Student: Which surface of the target does this nanobody cover?

Tutor: Mainly a stretch of strands and nearby helices on a NUDIX domain-containing protein from Planctomycetota. All structures and effects here come from comparing computed models, not from measurement.

Student: Here are the sequences, each numbered sequentially rather than by an antibody scheme.

Target: MNVIQGVVVVVHREGRFLMIQRAPHILAGGAWCFVGGGIEPGETQEAAVVREFREEVGGGVRPIGKVWEYTRPDGMLILHWWLADLEDDALTLNLEEVTQCRWCTPDEIDTLTNVLESNRAFLREVGRALLAPQ

Starting binder: DVQLVESGGGLVQPGGSLRLSCAASGDISNIILMGWYRQAPGKQRELVATILASGRTFYADSVKGRFTISRDNAKNTVYLQMNSLRPEDTAVYYCNAYQGSRRTRSKSYWGQGTLVTVSS

Here is the predicted structure of the unmutated complex.
Amino acid sequence: MNVIQGVVVVVHREGRFLMIQRAPHILAGGAWCFVGGGIEPGETQEAAVVREFREEVGGGVRPIGKVWEYTRPDGMLILHWWLADLEDDALTLNLEEVTQCRWCTPDEIDTLTNVLESNRAFLREVGRALLAPQ
Amino acid sequence: DVQLVESGGGLVQPGGSLRLSCAASGDISNIILMGWYRQAPGKQRELVATILASGRTFYADSVKGRFTISRDNAKNTVYLQMNSLRPEDTAVYYCNAYQGSRRTRSKSYWGQGTLVTVSS
């Protein structure tokens, strides 16, 4: 069976993470998540981070470092979580994939009703500590 | 500002070991993570290992089981223990620190690099 490899892009500013809401017609439509997507053949994780951020929200990021790895319980998906700096504040959403974005504190994310499961685990295990001290 | 000084690079035979050090000084408050990157001639810079303030570590697949990143908080120093070295590990190794702040922008700092050459 083929294991899918993907990246997740963690951008933060002033105590908040950048979250997007997935377009309704794609997998997990309407769910809130970090920017991310599949790694293409021959592509490094860093390159995938830059490409996915540009594709989904039209912005530029500079990858900083890997901060988490998530393997879905069935072993079929591995997500490589990267901290990245936003290169400017101008974003242009790809409405085929993303309906909106929001800068959210960890507490605000906890109150959202439809958040991808791996993203809740990230906040518990890593994300709150990344924004410490509060 | 944070200043990073790497040391420990050099020439080593395949299968050998080397320990890199990265000493941090200056305003070292709120360093979220530190890491090691490497760049071989004609290649893109790539992540080798990271260590978070919590102590959690991550490694590139190419170095898992051979390299260990660690931190001595009393000395504000991060280490990269490199074992079972291979010719493909030859590169300039760079230390990185990422400093966070709720009130100002986060910032990355880089050292000057230290050369590791693995050859017979």

In the binder's CDR2, F58 rests against target K66, V67 and W68. Is binding gained or reduced with F to E at position 58?

Tutor: Gained, by a large predicted margin, making this the running best. Glutamate keeps those contacts and adds a hydrogen bond to the target's E69 backbone, which apparently outweighs the nearby like charge.

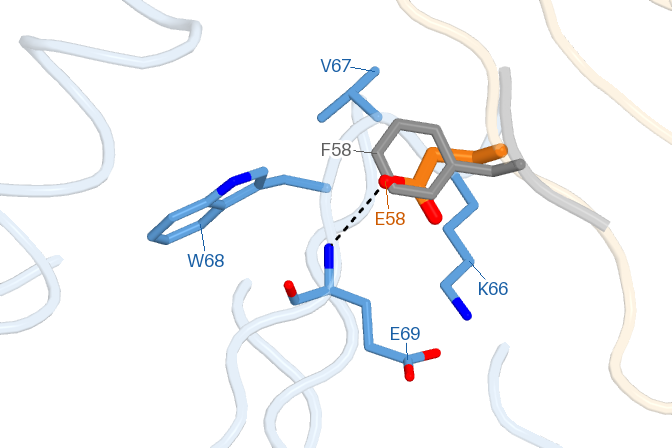
F to E at position 58, with the old side chain gray, the new one orange and target K66, V67, W68 and E69 blue. These views use one predicted model apiece and draw its polar contacts as dashes; a bond that most other predictions lack is treated as absent in the text.

Student: Binder E58 has that bond, while R102 in CDR3 grazes target E14 and P133. Do E to V at position 58 and R to I at position 102 raise binding?

Tutor: They don't; they lower predicted binding. I102 still grazes target E14, but V58 loses target W68 and the E69 bond, the likelier cause.

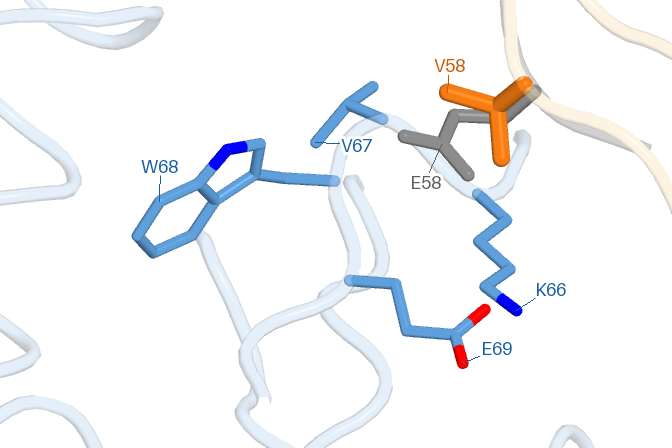
E to V at position 58, beside target K66, V67, W68 and E69.

Student: In CDR2, L52 contacts target V67, while R56 meets target W68 and V126 and forms a salt bridge with E125. How do L to W at position 52 and R to K at position 56 change affinity?

Tutor: They probably lower it sharply, and no reliable pose is predicted. Tryptophan may be too bulky, or lysine a poor substitute for arginine.

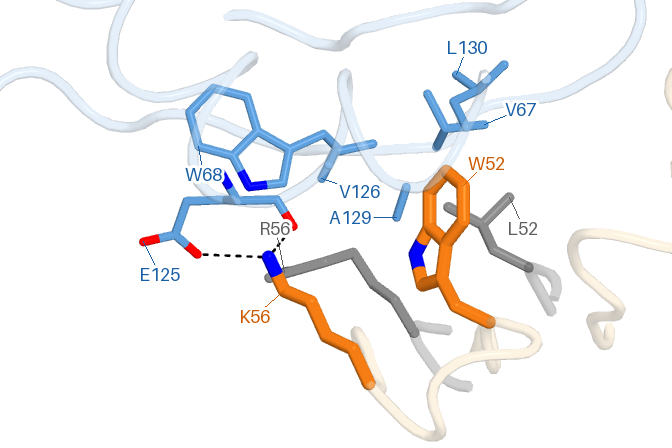
L to W at position 52 and R to K at position 56, near target V67, W68, E125 and V126.

Student: I31 in CDR1 brushes target Q134. Y98 in CDR3 hydrogen-bonds to target H12 and D85 and lies against I64 and L83. Which way does binding move with I to A at position 31 and Y to F at position 98?

Tutor: Steeply downward in the prediction, with no dependable pose. Losing tyrosine's hydrogen-bonding hydroxyl is a plausible cause, though neither mutation is isolated.

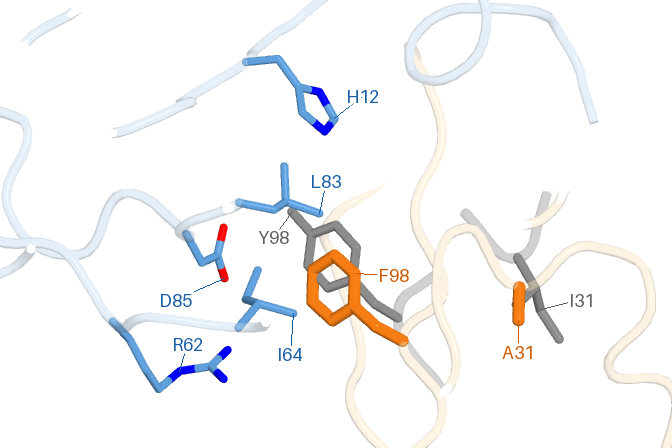
I to A at position 31 and Y to F at position 98, near target H12, I64, L83 and D85.

Student: Binder Y98 holds that patch, and R105 bonds to the target's L86 backbone. Weaker or stronger with Y to R at position 98 and R to L at position 105?

Tutor: Predicted to be much weaker, without a trustworthy placement. Arginine may fit the tyrosine's site poorly, and leucine's side chain cannot hydrogen-bond.

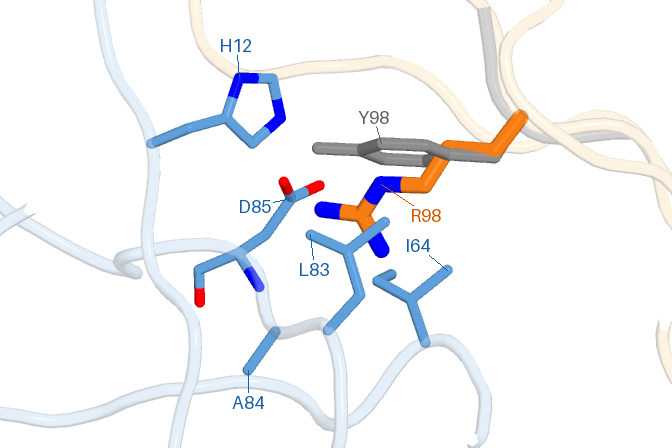
Y to R at position 98, laid onto the earlier pose, with target H12, I64, L83 and D85.

Student: Binder L52 meets target V67, and binder R102 skims target E14 and P133. Do L to V at position 52 and R to L at position 102 compromise binding?

Tutor: Yes, modelled binding is compromised. Yet V52 still meets target V67, L102 skims target E14 and G15, and binder L33 gains packing, so the contacts don't explain it.

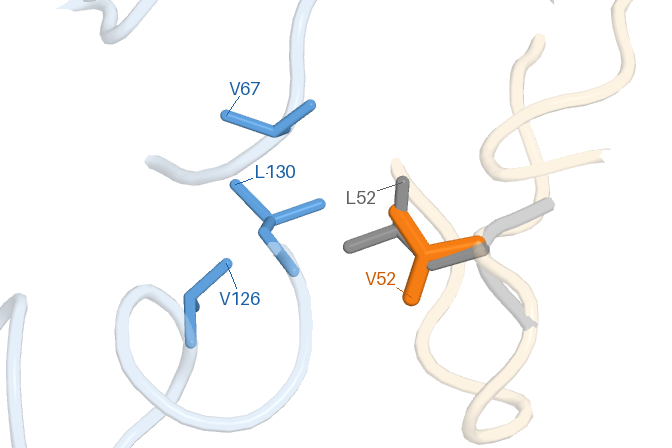
L to V at position 52, beside target V67, V126 and L130.

Student: Binder R56 engages target W68, E125 and V126, while R103 in CDR3 has no steady partner. Is binding gained or reduced with R to H at position 56 and R to Y at position 103?

Tutor: Gained in the prediction, and both join the running best. H56 hydrogen-bonds to the target's V67 backbone, perhaps more than repaying the lost salt bridge. Y103 finds no steady partner, though it could contribute indirectly.

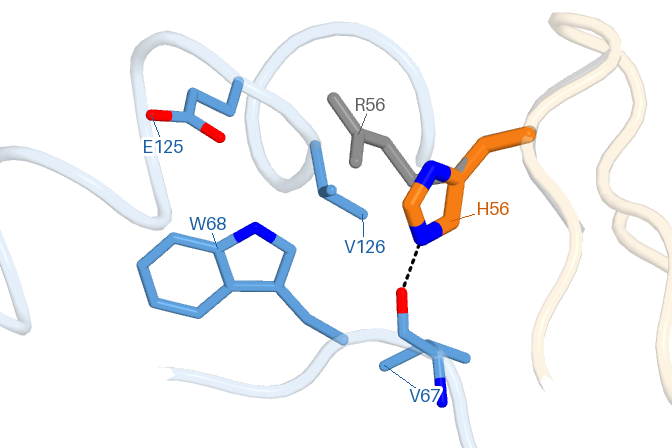
R to H at position 56, beside target V67, W68, E125 and V126.

Student: I32 in CDR1 lightly touches target H12, L83 and L130. Say whether I to Y at position 32 raises binding.

Tutor: It doesn't; computed binding falls greatly. Y32 settles against target L83, but binder Y98 loses its bond to target H12, and CDR2 loses some packing. The larger ring may displace its neighbours.

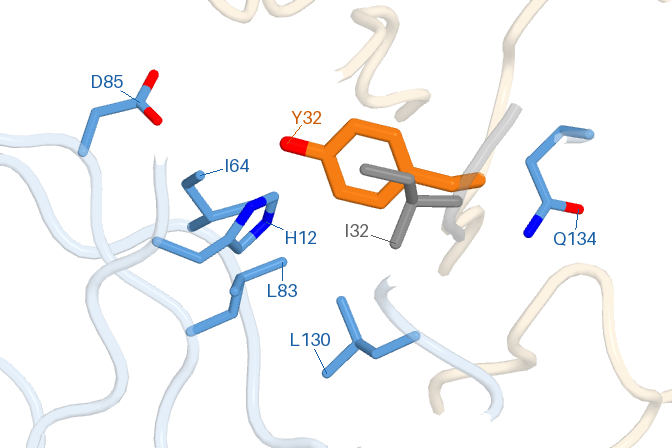
I to Y at position 32, near target H12, I64, L83 and L130.

Student: Binder E58 lies along target K66 to E69. How does E to F at position 58 change affinity?

Tutor: It is expected to lower it greatly. The pose shifts, and F58 contacts target V67, W68 and E69 without the backbone bond, supporting that bond's importance.

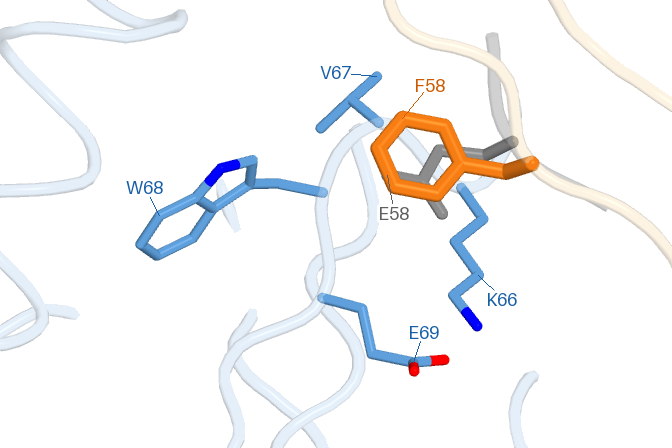
E to F at position 58, beside target K66, V67, W68 and E69.

Student: T50 in CDR2 sits against target G65 and bonds to the K66 backbone, beside the stretch binder E58 holds. Which way does binding move with T to E at position 50 and E to F at position 58?

Tutor: Far downward, with no credible pose predicted. F58 is already costly alone, so the effect of E50 is uncertain.

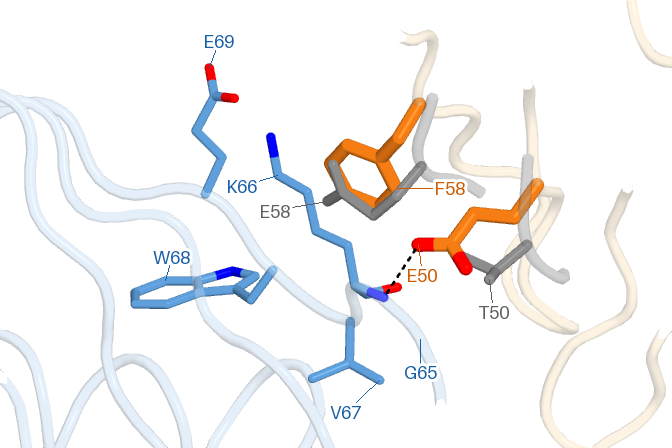
T to E at position 50 and E to F at position 58, along target G65 to E69.

Student: Binder I31 brushes target Q134, and Y59 in CDR2 brushes target K66. Weaker or stronger with I to T at position 31 and Y to E at position 59?

Tutor: Stronger, as modelled, and both enter the running best. T31 still brushes target Q134 and E59 has no steady contact, leaving the gain unexplained.

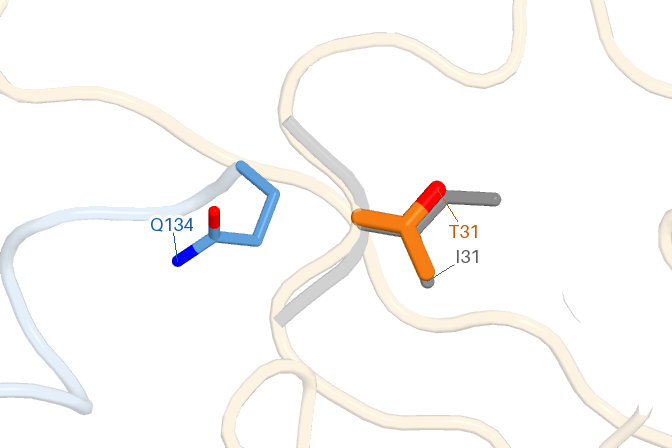
I to T at position 31, beside target Q134.

Student: Binder H56 bonds to the target's V67 backbone and leans on V126. Tell me if H to N at position 56 compromises binding.

Tutor: Yes, predicted binding drops. N56 only grazes target E125 and V126, perhaps being too small to supply histidine's bond and packing.

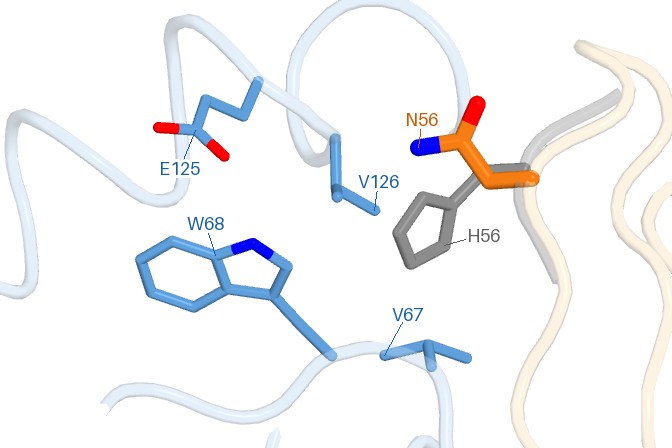
H to N at position 56, beside target V67, W68, E125 and V126.

Student: Binder E58 spans target K66 to E69, and S108 in CDR3 skims target R62 and I64. Is binding gained or reduced with E to F at position 58 and S to T at position 108?

Tutor: Greatly reduced in the model. T108 hydrogen-bonds to target R62, but F58 retains only target K66, probably the dominant effect.

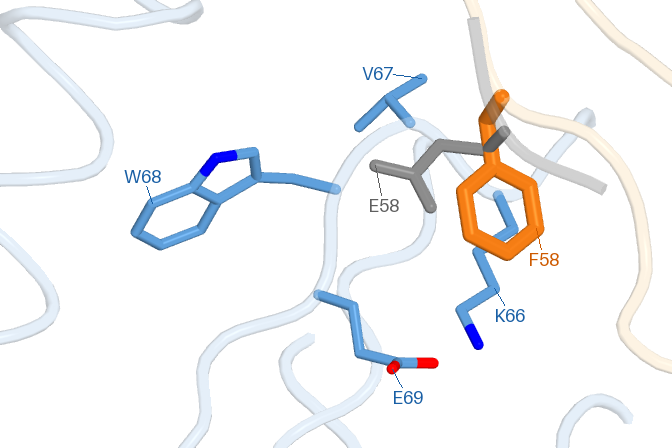
E to F at position 58, with target K66, V67, W68 and E69.

Student: L33 in CDR1 contacts target I64, and binder L52 contacts target V67 and L130. Do L to R at position 33 and L to N at position 52 raise binding?

Tutor: They don't; predicted binding falls steeply, leaving no reliable pose. Charged or polar groups probably suit these hydrophobic partners poorly.

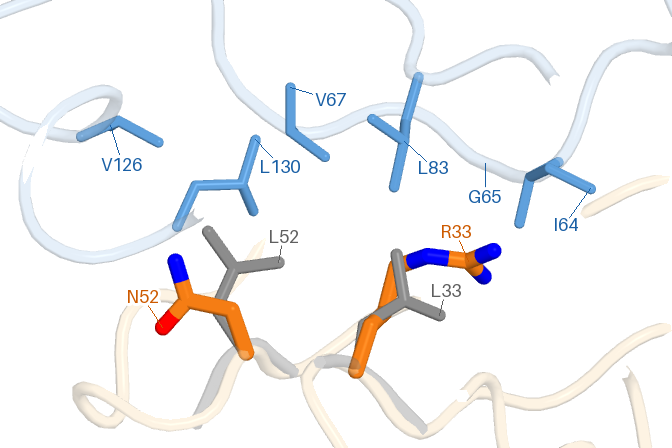
L to R at position 33 and L to N at position 52, laid onto the earlier pose, with target I64, V67 and L130.

Student: Binder H56 and E58 bond to the target backbone at V67 and E69. How do H to Q at position 56 and E to K at position 58 change affinity?

Tutor: They probably lower it severely; no convincing pose is predicted. Lysine cannot accept a hydrogen bond as glutamate does and may repel target K66, though glutamine could also contribute.

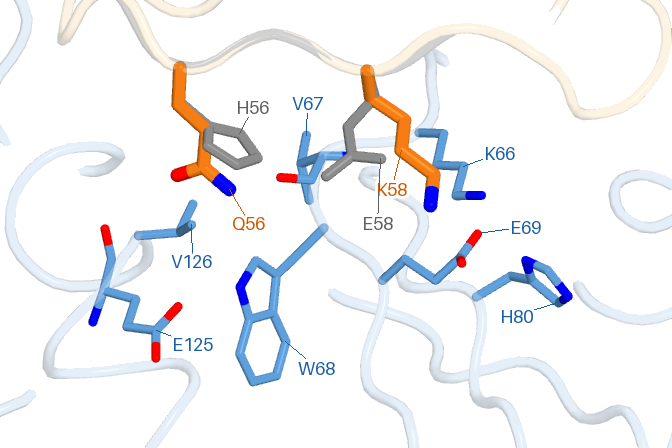
H to Q at position 56 and E to K at position 58, near target K66 to E69 and V126.

Student: Binder Y98 engages target H12, I64, L83 and D85, while binder S108 skims target R62 and I64. Which way does binding move with Y to I at position 98 and S to E at position 108?

Tutor: Sharply downward, as computed. E108 forms a salt bridge with target R62, but I98 keeps only target I64. Losing tyrosine's bonds and packing likely outweighs the new bridge.

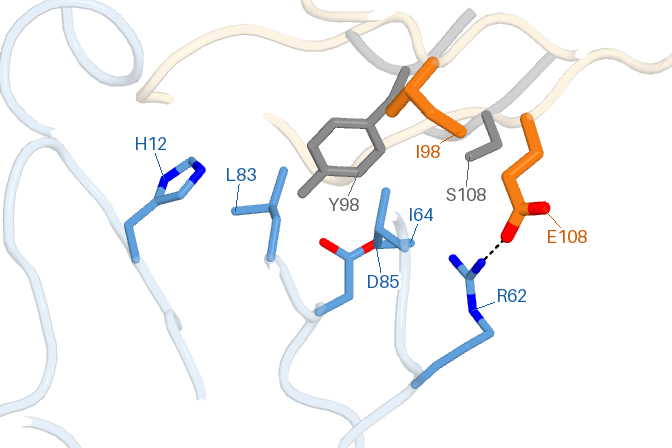
Y to I at position 98 and S to E at position 108, near target H12, R62, I64, L83 and D85.

Student: Which design is best overall?

Tutor: The one carrying T31, H56, E58, E59 and Y103, predicted to bind far better than the start, with a confidently modelled interface.

Final binder: DVQLVESGGGLVQPGGSLRLSCAASGDISNTILMGWYRQAPGKQRELVATILASGHTEEADSVKGRFTISRDNAKNTVYLQMNSLRPEDTAVYYCNAYQGSRYTRSKSYWGQGTLVTVSS

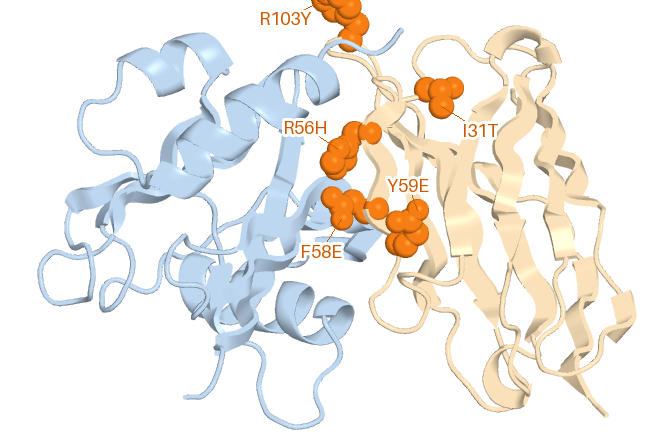
The final complex, with the target pale blue, the binder pale orange and side chains differing from the start as orange spheres.

Student: What does this target want from a binder?

Tutor: The predictions favor side chains that hydrogen-bond to its strand backbone: binder Y37, T50, H56 and E58 reach target I64, K66, V67 and E69, respectively. Single mutations support glutamate at 58 and histidine at 56. Paired mutations suggest keeping tyrosine at 98, for target H12 and D85, and leucines at 33 and 52, for target I64, V67 and L130.

They disfavor phenylalanine at 58, asparagine at 56 and tyrosine at 32. Less certainly, they argue against valine or lysine at 58, and against trading the binder's Y98 for a salt bridge elsewhere.